The starting design is a 65-residue minibinder that lays two helices against a mostly helical patch of a YCII-related domain-containing protein from Corynebacterium.

Target sequence: MTYFAVTYSYSPDSEAVVELRPTHREFIATLLAEGNIVGSGPFTDGEGGALIVIALPEGSNLVDAETLMNNDPFYKEGVLENRTIQTWNPVSKIF

Starting design: NIERLIRRIEFGTGSLERLEIYLRTLIEAGSSDGVVGFEAQLVIDMAQDVARLKRQLVRAIEASQ

Structure prediction before any mutation:
Amino acid sequence: MTYFAVTYSYSPDSEAVVELRPTHREFIATLLAEGNIVGSGPFTDGEGGALIVIALPEGSNLVDAETLMNNDPFYKEGVLENRTIQTWNPVSKIF
Amino acid sequence: NIERLIRRIEFGTGSLERLEIYLRTLIEAGSSDGVVGFEAQLVIDMAQDVARLKRQLVRAIEASQ
Repeated sequence: MTYFAVTYSYSPDSEAVVELRPTHREFIATLLAEGNIVGSGPFTDGEGGALIVIALPEGSNLVDAETLMNNDPFYKEGVLENRTIQTWNPVSKIF
Repeated sequence: NIERLIRRIEFGTGSLERLEIYLRTLIEAGSSDGVVGFEAQLVIDMAQDVARLKRQLVRAIEASQ
């Protein structure tokens, strides 16, 4: 598997994010069903945002990760202040 | 907007049903604890999000009075 770290920025007070969160969680559920997710959750230090770690087939590249994550309603509806996607090597892991 | 909140709640309620059905499927298939736990947490979180939207809907209705 090839892994990617997806970081979202959004205000912890964003009403648009709160309203859209059910649709976003349905997208996360599709990632689970396809075997494409390691973990997902918000940052809790008060700045808002989230980390999503995805897994794609060996040989996948950054464009493949971007293409998949472009289907997230948070991205499609433009509620994110920023998104970064980085290829991630989990050298030391228990998963 | 009351109408938008109603639509979001309806989506979340339908999604919750699908997540619960899939959770049962994963359990019956003997999926790993990690996979089952992930789906179970999605069920919990979706229910909480829907409840939050319902409270926002009540407030929006009260504000329109």

On binder helix 1, Ser15 and Arg18 make polar contacts with target Glu26. On helix 2, Phe38 and Leu42 cover a nonpolar area around target Ile28, while Asp45 and Asp49 pair with target Arg25. All structures and binding changes described here are computed, not measured.

The first variant, Leu19Tyr, replaces a helix 1 leucine that only grazes target Glu26 and Ala29. If we introduce it, predicted binding becomes much looser. No reliable pose emerges, possibly because the ring is too large for the space.

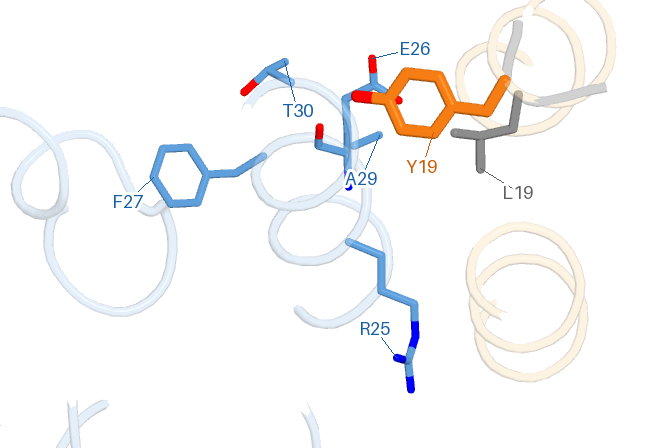
Leu19Tyr laid onto the earlier pose, with the old side chain gray, the new one orange, and target Arg25, Glu26, Phe27, Ala29 and Thr30 blue. Only one of the repeated predictions is pictured each time, with dashes for its possible hydrogen bonds; the description keeps to bonds found in a majority of the models.

Leu19Gly removes the same lightly contacting side chain. What happens to modelled binding is that it drops sharply, again without a dependable pose. Together, these results suggest that the site needs a medium-sized residue, although glycine may also destabilize the helix.

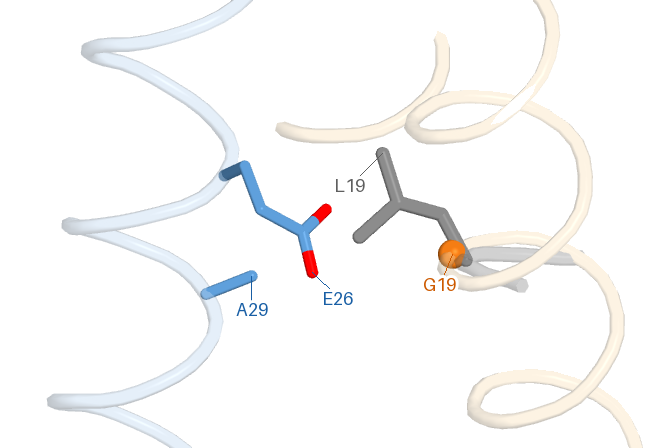
Leu19Gly superimposed on the earlier pose, beside target Glu26 and Ala29.

Leu26Phe enlarges a helix 1 residue that has no consistent contact with the target. Engineered into the starting design, it greatly tightens predicted binding and is carried forward. The ring rests against target Leu32 and Ala33, probably reaching nonpolar surface that leucine could not. Elsewhere, binder Arg4 gains a salt bridge to target Glu15, and binder Ser15 gains packing while Leu5 and Phe11 lose some.

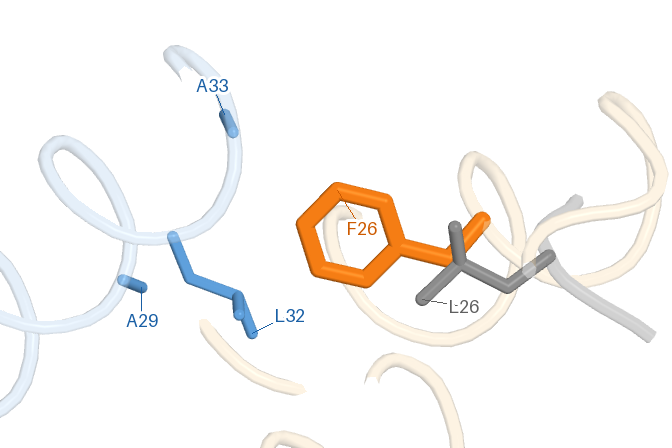
Leu26Phe with target Ala29, Leu32 and Ala33.

Glu39Ala shortens a helix 2 glutamate that now just brushes target Ala29 and Leu32. This mutation strongly weakens computed binding relative to the Leu26Phe design. Alanine still skims target Leu32, but binder Leu42 loses contact with target Arg25. These small shifts do not readily explain so large a loss.

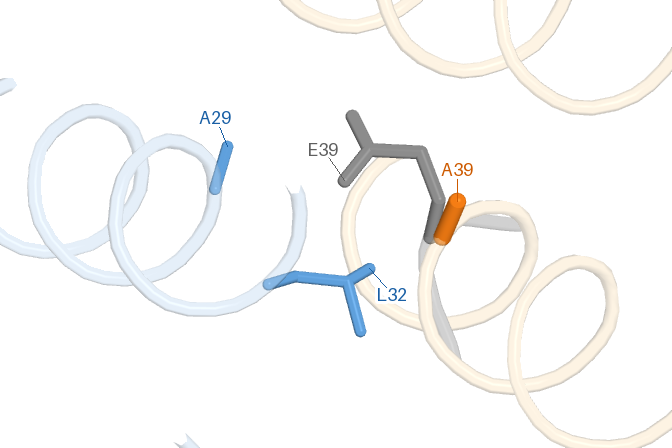
Glu39Ala beside target Ala29 and Leu32.

Ser15Leu replaces a serine that sits against target Pro22 and Glu26 and hydrogen-bonds to the latter. Predicted affinity is much worse. Leucine touches both residues but cannot form the hydrogen bond, a likely cause of the decline. Its bulk may also matter, since binder Phe11, Leu19 and Met46 give up contacts.

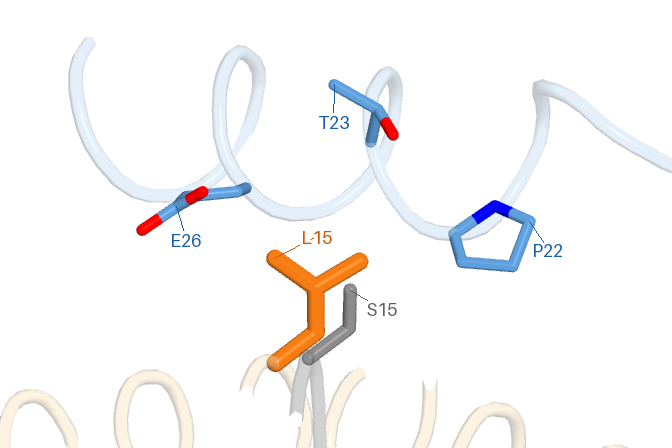
Ser15Leu facing target Pro22, Thr23 and Glu26.

Met46Gln changes a helix 2 methionine lying against target Pro22 and Arg25. If we make this mutation, we see tighter modelled binding, and Leu26Phe+Met46Gln becomes the best design so far. Glutamine keeps the proline contact and hydrogen-bonds to the arginine, whose charged group presumably suits an amide better than a thioether. Binder Phe11 also regains target Thr23.

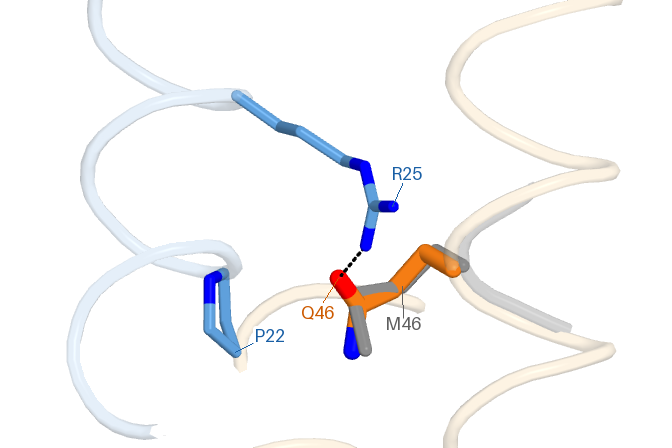
Met46Gln with target Pro22 and Arg25.

Gly12Asp adds a side chain where helix 1 passes lightly over target Pro22. Predicted binding stays about where it was, so glycine is retained. Aspartate presses against the proline while binder Phe11 loses target Pro22 and Thr23, and the changes may cancel.

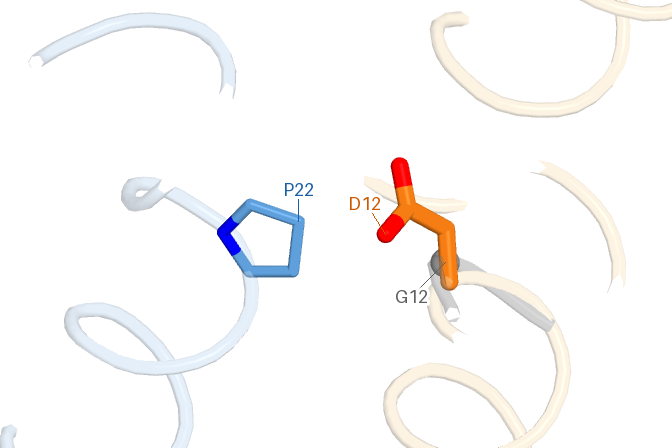
Gly12Asp next to target Pro22.

Val58Arg puts a charge at a helix 2 position with no persistent target contact. Built into the best design so far, it roughly preserves computed binding and is not adopted. Arginine finds no partner either, consistent with a position outside the interface.

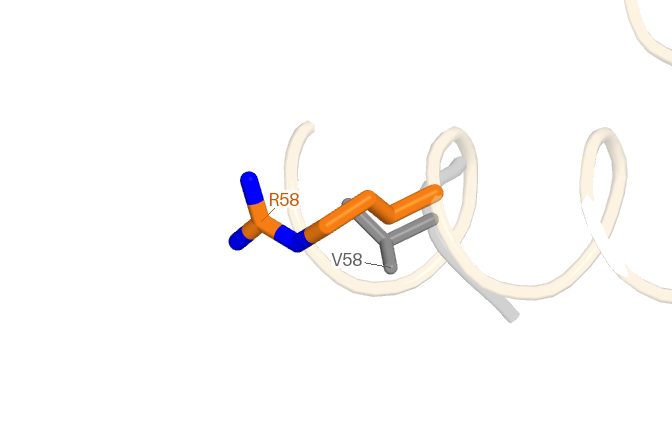
Val58Arg, with no target residue near enough to draw.

Arg18Tyr exchanges the helix 1 arginine that lies along target Glu26 and forms a salt bridge with it. This change in the binder severely weakens predicted binding. The variant cannot be placed with confidence, plausibly because a neutral ring cannot replace the charge pairing.

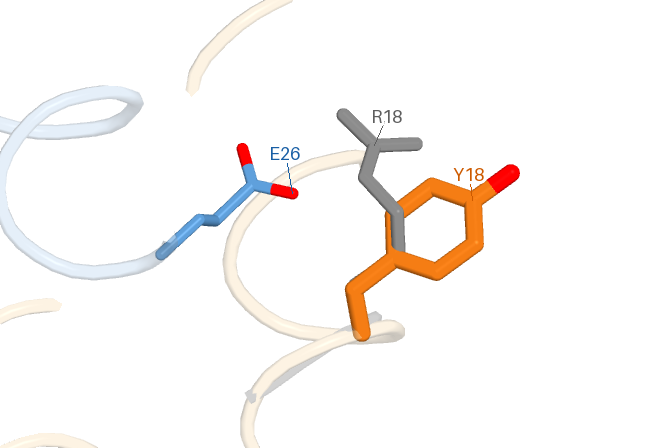
Arg18Tyr laid onto the earlier pose, with target Glu26.

Glu39Leu returns to the glutamate at the fringe of target Ala29 and Leu32. Modelled affinity is far lower. Leucine settles against both, but binder Tyr22 loses target Ala33 and binder Phe26 loses target Leu32. The new packing may compete with more useful contacts, although the alanine result suggests that glutamate also contributes something the contacts do not reveal.

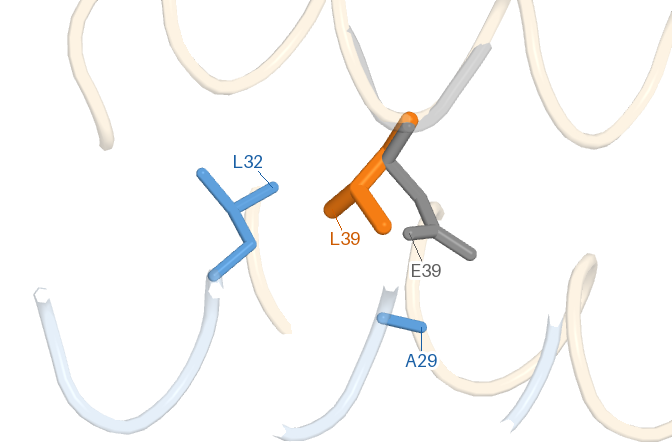
Glu39Leu with target Ala29 and Leu32.

Leu42Met alters a helix 2 leucine seated on target Arg25, Ile28 and Ala29. If we introduce it, predicted binding holds about steady, and leucine stays. Methionine covers the same residues, apparently an adequate nonpolar substitute, though binder Phe11 loses target Thr23.

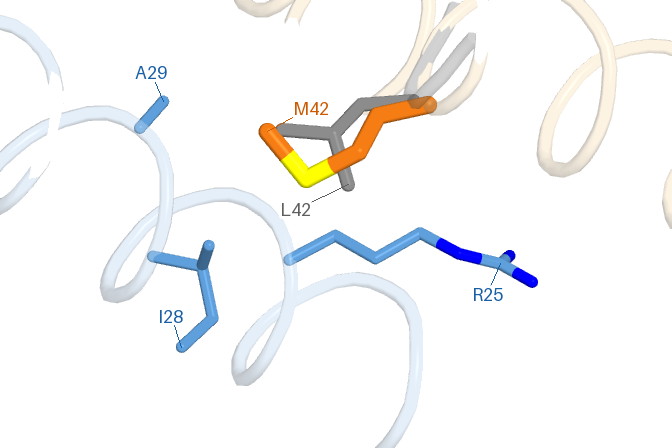
Leu42Met among target Arg25, Ile28 and Ala29.

Phe11Ile removes a helix 1 ring that rests on target Pro22 and Thr23. What happens to computed binding is that it hardly moves, and the mutation is left out. Isoleucine makes no lasting contact, but binder Arg8 gains a salt bridge to target Glu15 and binder Tyr22 reaches target Thr30. Either these compensate or the ring contributes little.

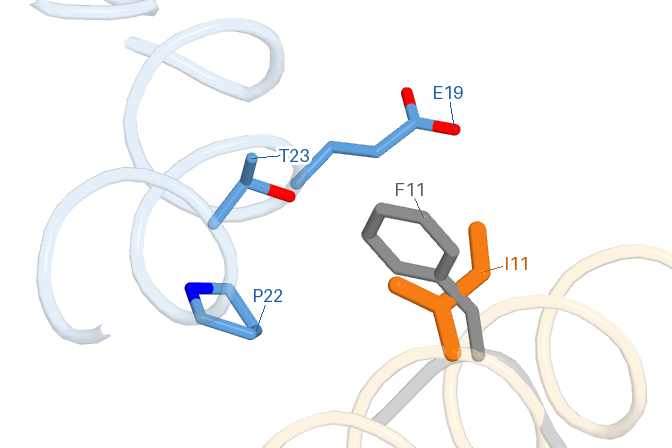
Phe11Ile near target Glu19, Pro22 and Thr23.

Asp45Tyr replaces a helix 2 aspartate that, in the best design so far, only skims target Arg25. Engineered into that design, it loosens predicted binding. Tyrosine makes similarly faint contact, and binder Phe11 loses target Thr23. Removing a negative charge near the arginine may account for the cost.

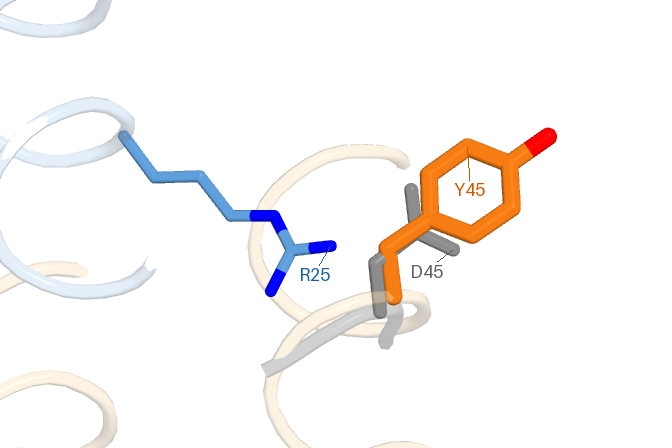
Asp45Tyr beside target Arg25.

Gln46Ile swaps out the glutamine that touches target Pro22 and hydrogen-bonds to target Arg25. The mutation greatly weakens modelled binding and leaves no trustworthy pose. Isoleucine cannot make that bond, but methionine docked without it, so branching near the backbone may be an additional problem.

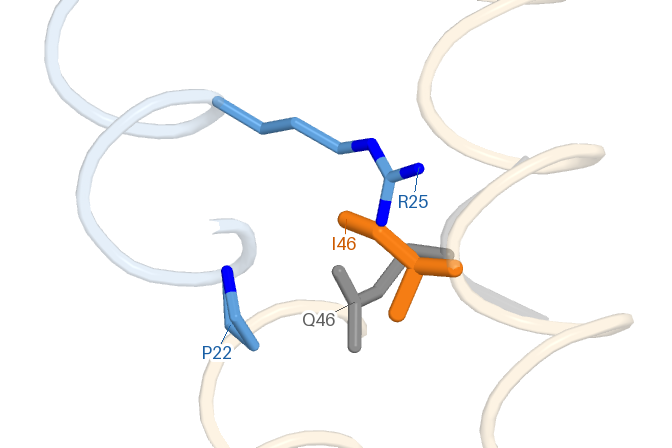
Gln46Ile superimposed on the earlier pose, with target Pro22 and Arg25.

Ser15Trp revisits the serine that contacts target Pro22 and hydrogen-bonds to target Glu26. Predicted affinity falls steeply, and the pose is uncertain. As with leucine, the likely explanation is that this close approach to the target calls for a small, polar side chain.

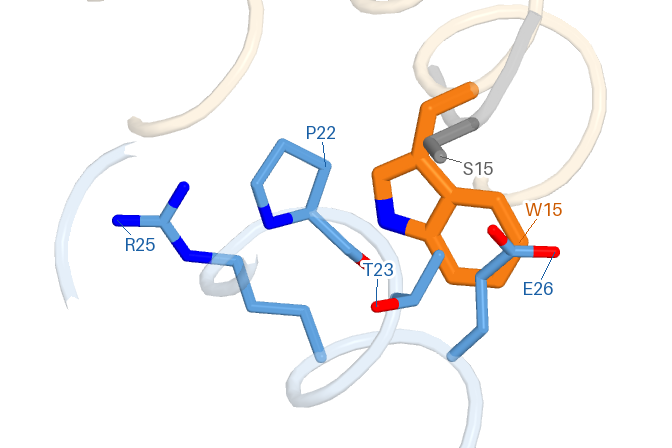
Ser15Trp laid onto the earlier pose, with target Pro22, Thr23, Arg25 and Glu26.

Phe26Val shrinks the side chain covering target Leu32 and Ala33. If we make this change, computed binding is far looser. Valine has no stable contact, and binder Tyr22 and Phe11 lose target Ala33 and Thr23, respectively. Since leucine also falls short here, the reach of the ring appears to matter.

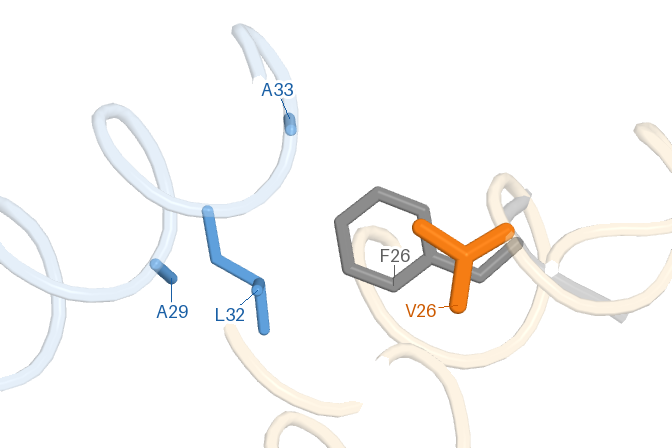
Phe26Val with target Ala29, Leu32 and Ala33.

Arg52Tyr changes a helix 2 arginine in marginal contact with target Val18. Predicted binding essentially stays put, and arginine is kept. Tyrosine does not engage the target consistently, suggesting that this peripheral position contributes little.

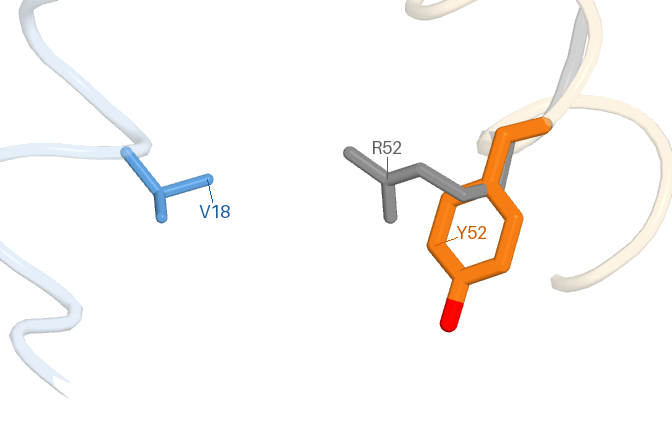
Arg52Tyr near target Val18.

Leu42Lys substitutes a charged residue for the leucine nestled against target Arg25, Ile28 and Ala29. Placed in the best design so far, it loosens modelled binding drastically, and no convincing pose results. Because methionine is tolerated, the probable cause is a positive charge brought against nonpolar surface and an arginine.

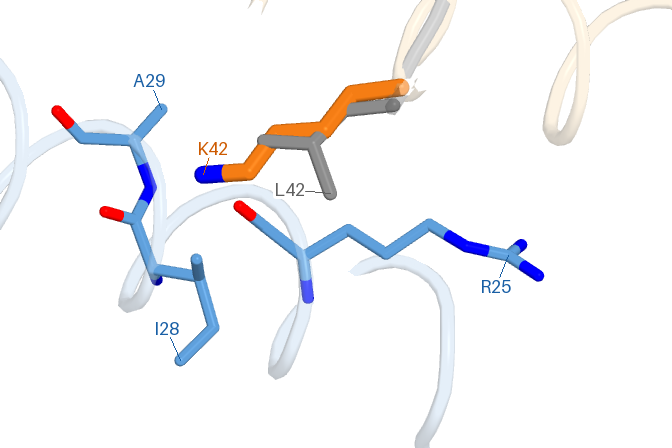
Leu42Lys superimposed on the earlier pose, with target Arg25, Ile28 and Ala29.

Arg8Val shortens a helix 1 arginine that leans on target Glu19. Predicted affinity worsens. Valine holds no contact with the target, and presumably lacks both the length and the charge to engage this acidic patch.

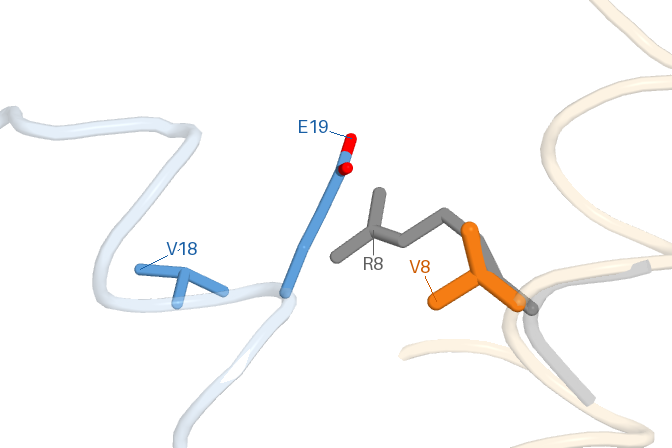
Arg8Val near target Val18 and Glu19.

The best design overall is Leu26Phe+Met46Gln, which has a confidently modelled interface and is predicted to bind far better than the start.

Final design: NIERLIRRIEFGTGSLERLEIYLRTFIEAGSSDGVVGFEAQLVIDQAQDVARLKRQLVRAIEASQ

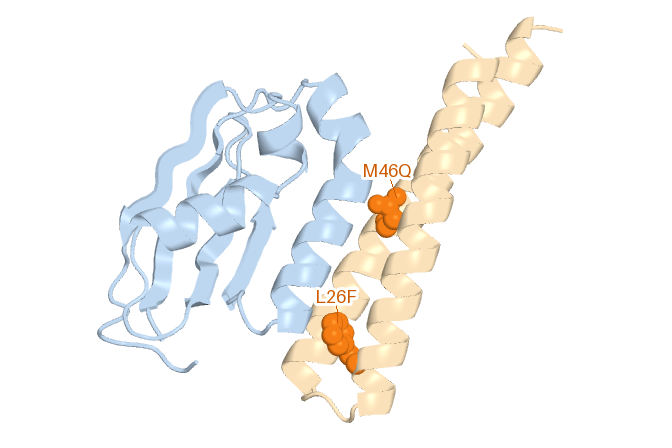
The whole final complex, with the target pale blue, the binder pale orange, and the Leu26Phe and Met46Gln side chains as orange spheres.

The predictions favor a binder that covers the target's nonpolar patch at Ile28, Ala29, Leu32 and Ala33 while giving its charged residues suitable partners. Over that patch, binder position 26 does best with the reach of phenylalanine, and position 42 accepts leucine or methionine. Binder Tyr22, Val35 and Phe38 complete the cover, though none is varied here. Target Glu26 is best served by a small hydrogen-bonding serine at binder position 15 and an arginine at 18. Target Arg25 is matched by binder Gln46, a salt bridge from Asp49 and the nearby Asp45, while binder Arg4 and Arg8 face the acidic patch at target Glu15 and Glu19.

The predictions also favor keeping binder Leu19 and Glu39, which matter more than their modest contacts suggest. They disfavor bulk at binder position 15, a short side chain at 26, lysine at 42, isoleucine at 46, and the neutral replacements tried at 8, 18 and 45. Positions 11, 12, 52 and 58 each tolerate the mutation tried there, with no expected gain in binding.